Q: A tyrosine sits amid the site on this target, an RsiG-like domain-containing protein from an Actinomycetota bacterium. What surrounds it?

A: Mostly helical surface, with greasy side chains flanked by arginines and a lysine. Every structure and outcome here is computed rather than measured.

Q: The target's sequence is: MNPASLTLQELRSLRTELQNEEDAVSFVRRLAQGRLDVVREEKQKRGAGKSLDARPEQLAAVFGQQQGGGSARPPRDTEVPAHHPRLAELTTLCDTFHFADFAELSLGELDALIVALEAFEMVQSTDRKSLFGQIDELSSELVARYKNGGANINSLLE

The starting 67-residue minibinder is: SPIDYEEVLDEFIDMMYILKGYMSPEEFEDRFNEAEDFFEDAYNSNGDEEAKIQLEKLRAFRKEFLQ

Folding the sequences together gives this model.
């Protein structure tokens, strides 16, 4: 990406687009991490001869009760849409590997679910890091333009 | 085209949050002074009621943002 070649309006618009994408990635990443924690705990408890007794607050966290926010501006009432491609992918993965019934899965099925969730979470974590880097580059260019007098409130009239 | 003062204020607010943590308090005061002058000049020169409405919103935002 070459932020210096963009107009001020292009910089703002692209940064907003990437921030929205980062919010979605962060939300989905946290869901995947929470689901991994629950499934790994179940596997560990089977090694000790007990099924996982999922706590209500832990289950609420893993079923998507929280919203992400990566912007410095106080979040608007923004939710990751149910049809967002990343959320749909996690939903499909969890349906395919029967996450909702994790306590009834065989050890082999539980391992397959863990591997799938780990791969998915790794992609989200990698994407999130790349998005932060791009957002930082755009933010740095915006800051430079405002500090060097290349932009002010009149620039927003363009 | 006539100026959409509500949109200009919204974009200015977005920009202030982008700049948060990157500029000194003095630099932020300069940006707010420039913004107030912009809306105030629009109202004083053209009698634009919308510019006055947005100026009042800007002053409320300024008070909260610097807290």

How do they meet?

A: The binder's first helix lies against that tyrosine, Y146, and the target's L142, V143 and R12. The following loop reaches the target's K147, and the second helix covers its I153 and L157.

Q: Is the binder's E64K variant predicted to bind more strongly?

A: No, about as well. Neither side chain on this third-helix position holds a steady target contact, which may be why reversing the charge matters little. The start remains the running best.

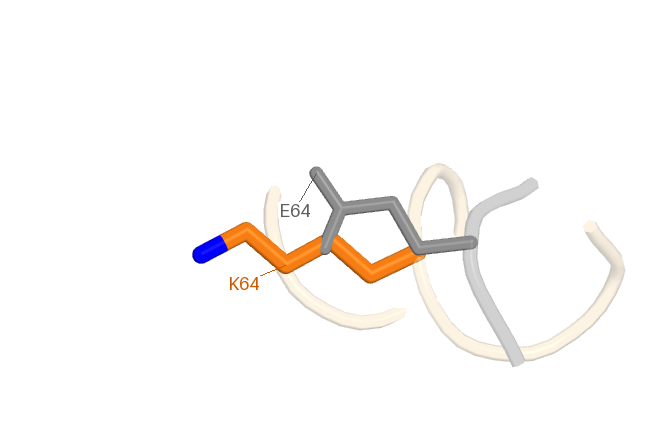
E64K, with no target residue near enough to draw; close-ups show old side chains in gray, new ones in orange and target residues in blue. Dashes in these pictures mark polar contacts in a single prediction; the description keeps to bonds found in a majority of the models.

Q: Up, down or flat: predicted binding after E36V?

A: Up, making this the running best. Neither residue at this second-helix position steadily touches the target, so the effect is presumably indirect. Elsewhere, the binder's I18, A35 and E64 gain contact with the target's Y146, I153 and P74, respectively.

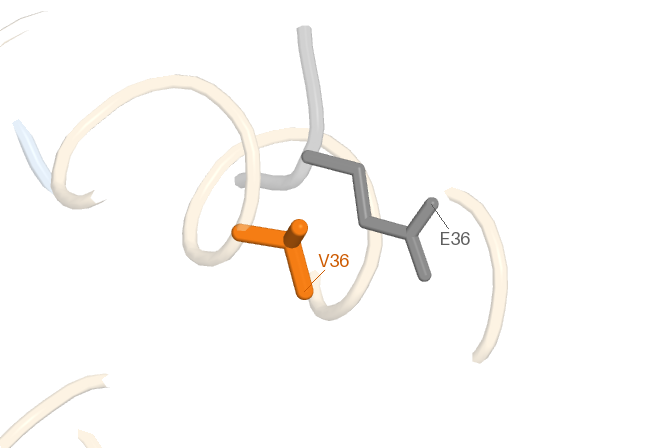
E36V, with no target residue within drawing range.

Q: Verdict on V8I/R31H?

A: Predicted neutral, so neither is kept. In the first helix, I8 adds the target's L156 to valine's contacts with I153 and L157. In the second, position 31 shifts from the target's A151 to Y146. Contacts rearrange without a net advantage.

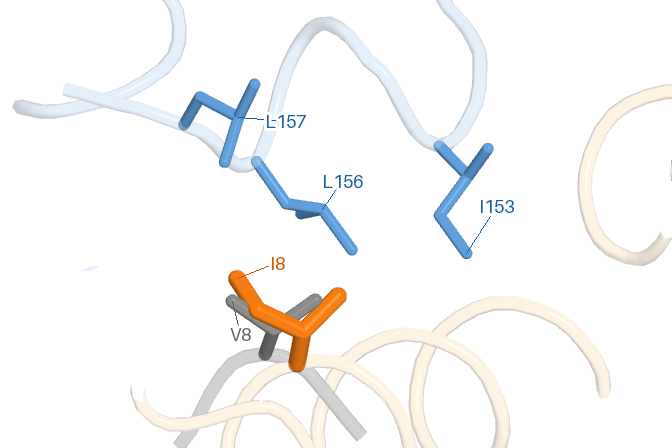
V8I beside the target's I153, L156 and L157.

Q: Is F12W/L19V expected to bind more strongly?

A: No, more weakly, and it is dropped. W12 keeps the target's I153, adds L156 and hydrogen-bonds to A151's backbone, while V19 still meets V143 and Y146. However, the binder's D10 loses its salt bridge to the target's R76. Neither swap can be blamed individually.

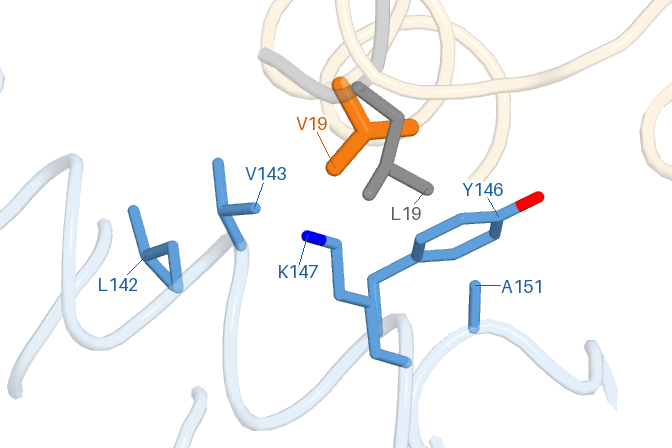
L19V near the target's L142, V143 and Y146.

Q: Which way does predicted binding go after M15D/P25R?

A: Up, and both enter the running best. In the first helix, M15 rested on the target's Y146 and A151. D15 forms a salt bridge with R12, hydrogen-bonds to Y146 and touches L142, although the binder's D10 loses its bridges to R73 and R76. A carboxylate plausibly suits a spot between arginine and a tyrosine hydroxyl. R25, in the second helix, has no steady contact but may contribute too.

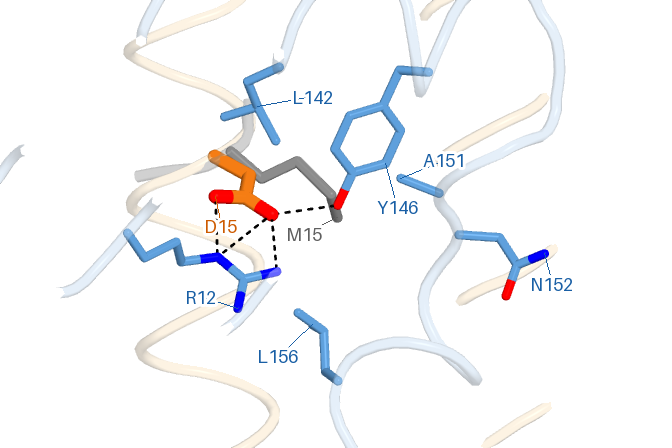
M15D among the target's R12, L142 and Y146.

Q: Verdict on D15F?

A: Predicted highly detrimental, with no reliable placement on the target, so D15 stays. Phenylalanine cannot make aspartate's bonds to the target's R12 and Y146. Since methionine was tolerated, the rigid ring's bulk probably hurts as well.

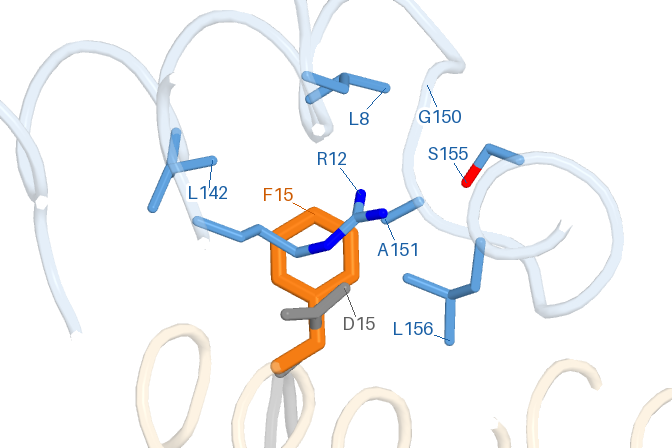
D15F near the target's R12, L142 and L156.

Q: Does I18L strengthen predicted binding?

A: No, it weakens it, so I18 stays. In the first helix, leucine keeps the target's R15 and L142 but trades S139 for R12. The binder's D15 loses contact with L142, and its Y22 loses a backbone hydrogen bond to K147. Different branching seems to unsettle the neighbors.

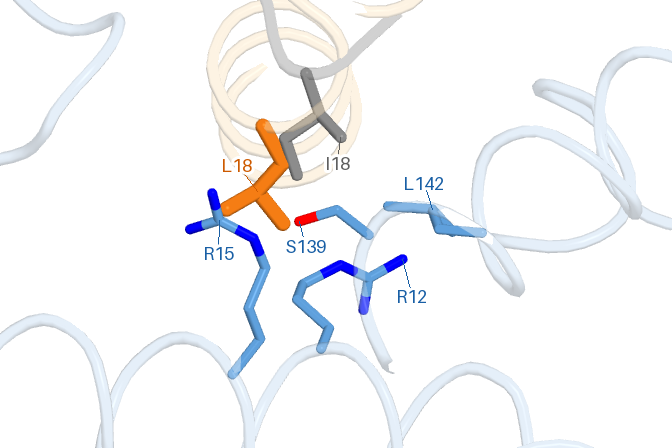
I18L with the target's R12, R15, S139 and L142.

Q: Up, down or flat for Y22K/M23L in the loop?

A: Flat in the prediction, leaving the running best unchanged. K22 still touches the target's V143 but lacks the backbone bond to K147. L23 retains K147 and loses Y146. These losses appear tolerable.

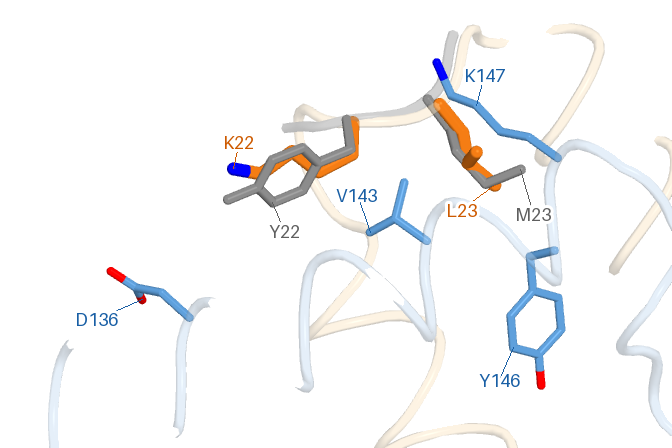
Y22K/M23L near the target's V143, Y146 and K147.

Q: Verdict on Y22G?

A: Predicted beneficial, and it joins the running best. Glycine gives up contact with the target's V143 but keeps the backbone bond to K147. The binder's L19 gains L142, and its E27 reaches K147. Glycine's flexibility may let the loop settle more comfortably.

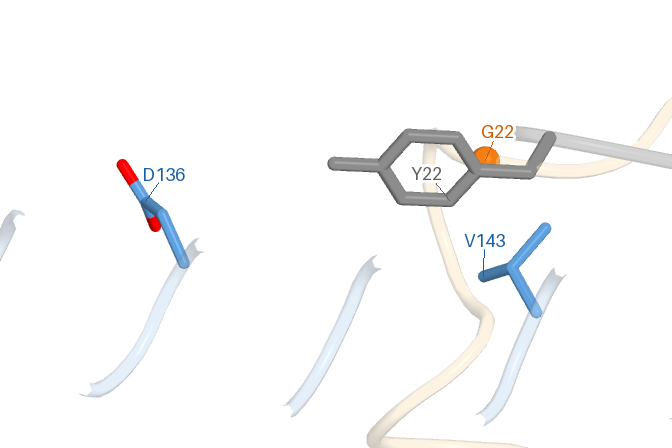
Y22G near the target's D136 and V143.

Q: Is D15E/M16N/I18D/A35M a stronger binder in the model?

A: No, far weaker, with no trustworthy bound arrangement, and it is discarded. It lengthens the acid paired with the target's R12, puts polar groups where M16 met Y146 and I18 met L142, and enlarges a residue grazing I153. Burying charge at position 18 could be costly, but the four effects are inseparable.

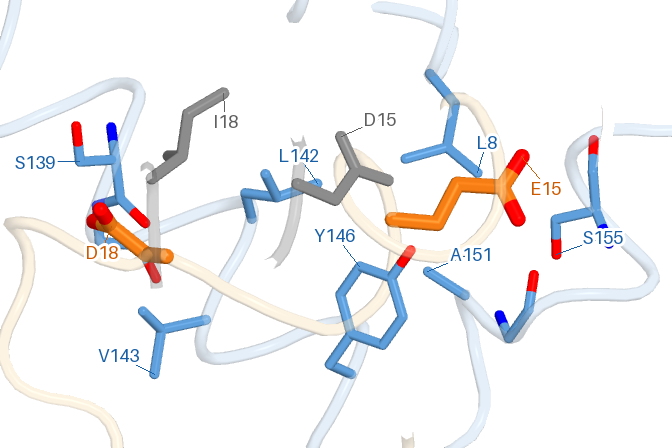
D15E/I18D laid onto the earlier design's pose, near the target's S139, L142 and Y146.

Q: Does predicted binding rise, fall or hold after L19V/R31H?

A: It rises, giving a new running best. The smaller V19 keeps the target's L142 and V143 but leaves Y146. Where R31 only rested against Y146, H31 also hydrogen-bonds to its backbone and touches N152. Valine may make room for that arrangement. Each swap appeared earlier without benefit, so partners or background seem to matter.

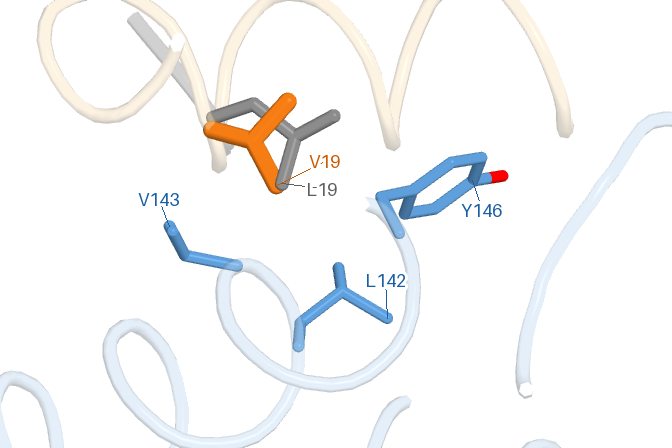
L19V against the target's L142, V143 and Y146.

Q: Verdict on Y5W/E11T/M23L/E34M?

A: Beneficial by prediction, and all four carry forward. T11 adds the target's R12 to its L156 contact, and L23 adds V143 to Y146 and K147. In the second helix, M34 keeps N152 and I153 while giving up glutamate's hydrogen bond to N154. Position 5 still has no steady contact. Less charge beside greasy residues may help, but no single swap earns the credit.

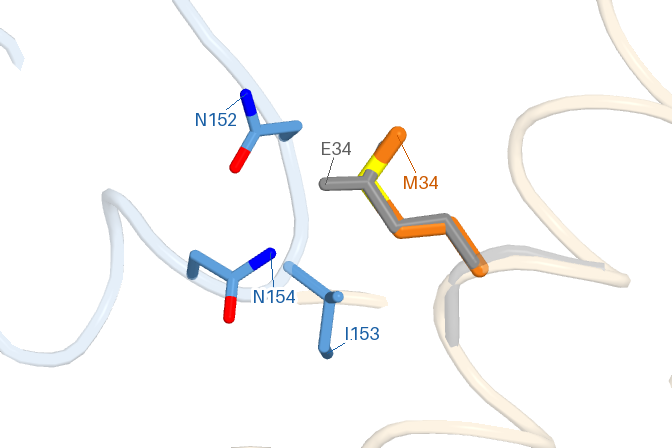
E34M beside the target's N152, I153 and N154.

Q: Is V8I/R59K predicted to be stronger?

A: No, about equal, so the running best stands. Position 8 exchanges the target's I153 for L156, one greasy contact for another. Position 59, in the third helix, stays positive and without a steady partner.

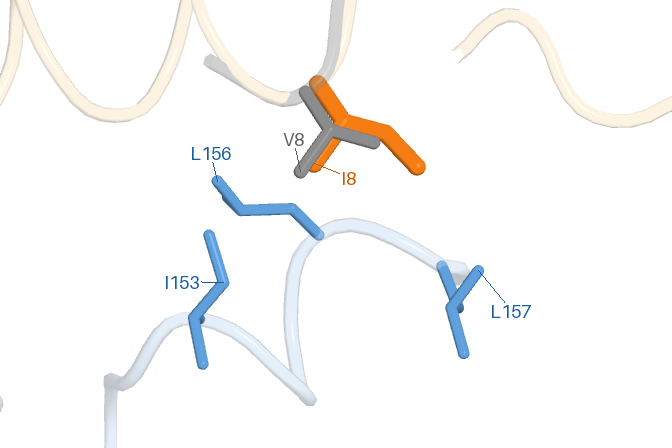
V8I with the target's I153, L156 and L157.

Q: Up, down or flat: modelled binding after F12W alone?

A: Flat, and F12 is retained. Both rings lie against the target's I153 and L156, so the larger one apparently adds little. Tryptophan is tolerated in this background, whatever its role in the earlier pair.

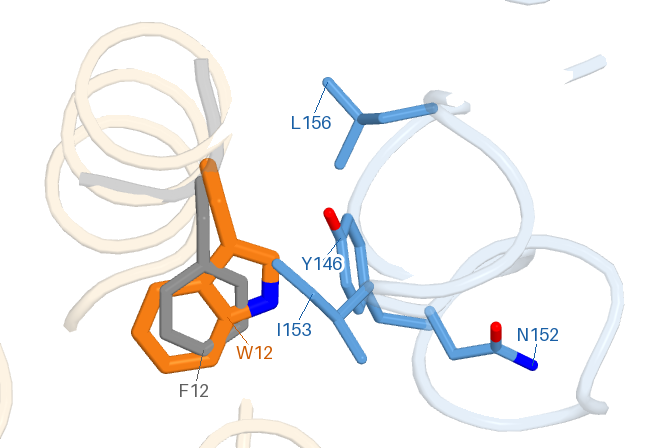
F12W near the target's Y146, I153 and L156.

Q: Verdict on M16Y/H31I/M34F/A35F?

A: Predicted strongly detrimental, and none is kept. Y16 loses the target's Y146, and I31 touches it without histidine's hydrogen bond. F34 leaves N152 and I153, only brushing A151. F35 adds L156 to its I153 contact, while the binder's F12 loses I153. Three new rings may crowd the interface, though no swap is isolated.

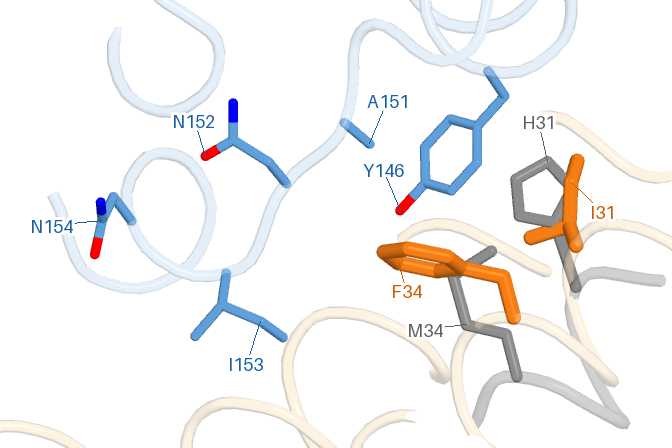
H31I/M34F near the target's Y146, A151, N152 and I153.

Q: Is F65V expected to bind more strongly?

A: No, far more weakly, with no dependable docking, so F65 stays. It sits in the third helix without steady target contact, so the interface doesn't explain this. It may support the binder's own fold.

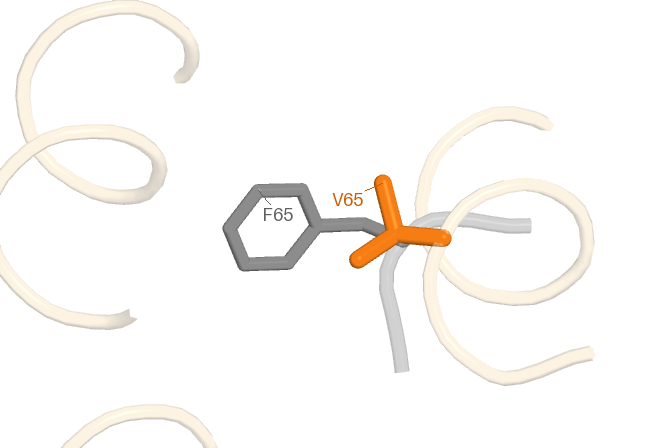
F65V laid onto the earlier design's pose, with no target residue close enough to show.

Q: Which design comes out best overall?

A: The one carrying Y5W/E11T/M15D/L19V/Y22G/M23L/P25R/R31H/E34M/E36V. It is predicted to bind far better than the start, with a confidently modelled interface. Its sequence is: SPIDWEEVLDTFIDDMYIVKGGLSREEFEDHFNMAVDFFEDAYNSNGDEEAKIQLEKLRAFRKEFLQ

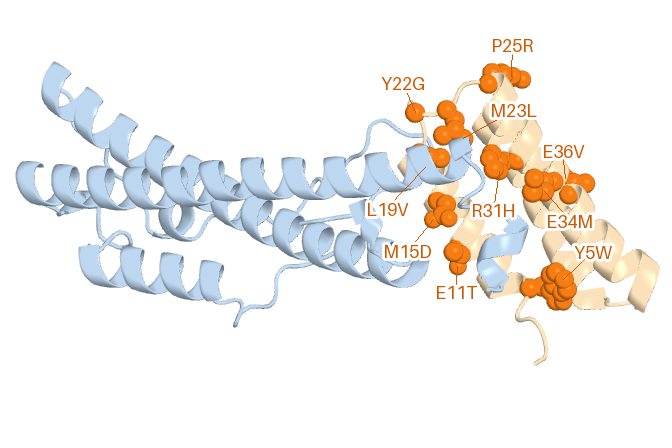
The final complex, with the target pale blue, the binder pale orange and side chains that differ from the start as orange spheres.

Q: What does this target want from a binder?

A: The predictions favor precise polar contacts set among compact greasy ones. The binder's D15 pairs with the target's R12 and Y146, H31 bonds to Y146's backbone, and E27 forms a salt bridge with K147. These arrived alongside other changes, so their separate worth is uncertain.

Around the target's L142, V143 and Y146, the favored binder has M16, I18, V19 and L23, with glycine at 22 offering its backbone to K147. Over the target's I153, L156 and L157, it spreads the nonpolar I3, V8, F12, M34, A35 and F38.

The predictions argue against phenylalanine at binder position 15, leucine at 18, and adding several polar groups or bulky rings to this face at once. They also warn against shrinking F65, since a residue can matter without touching the target.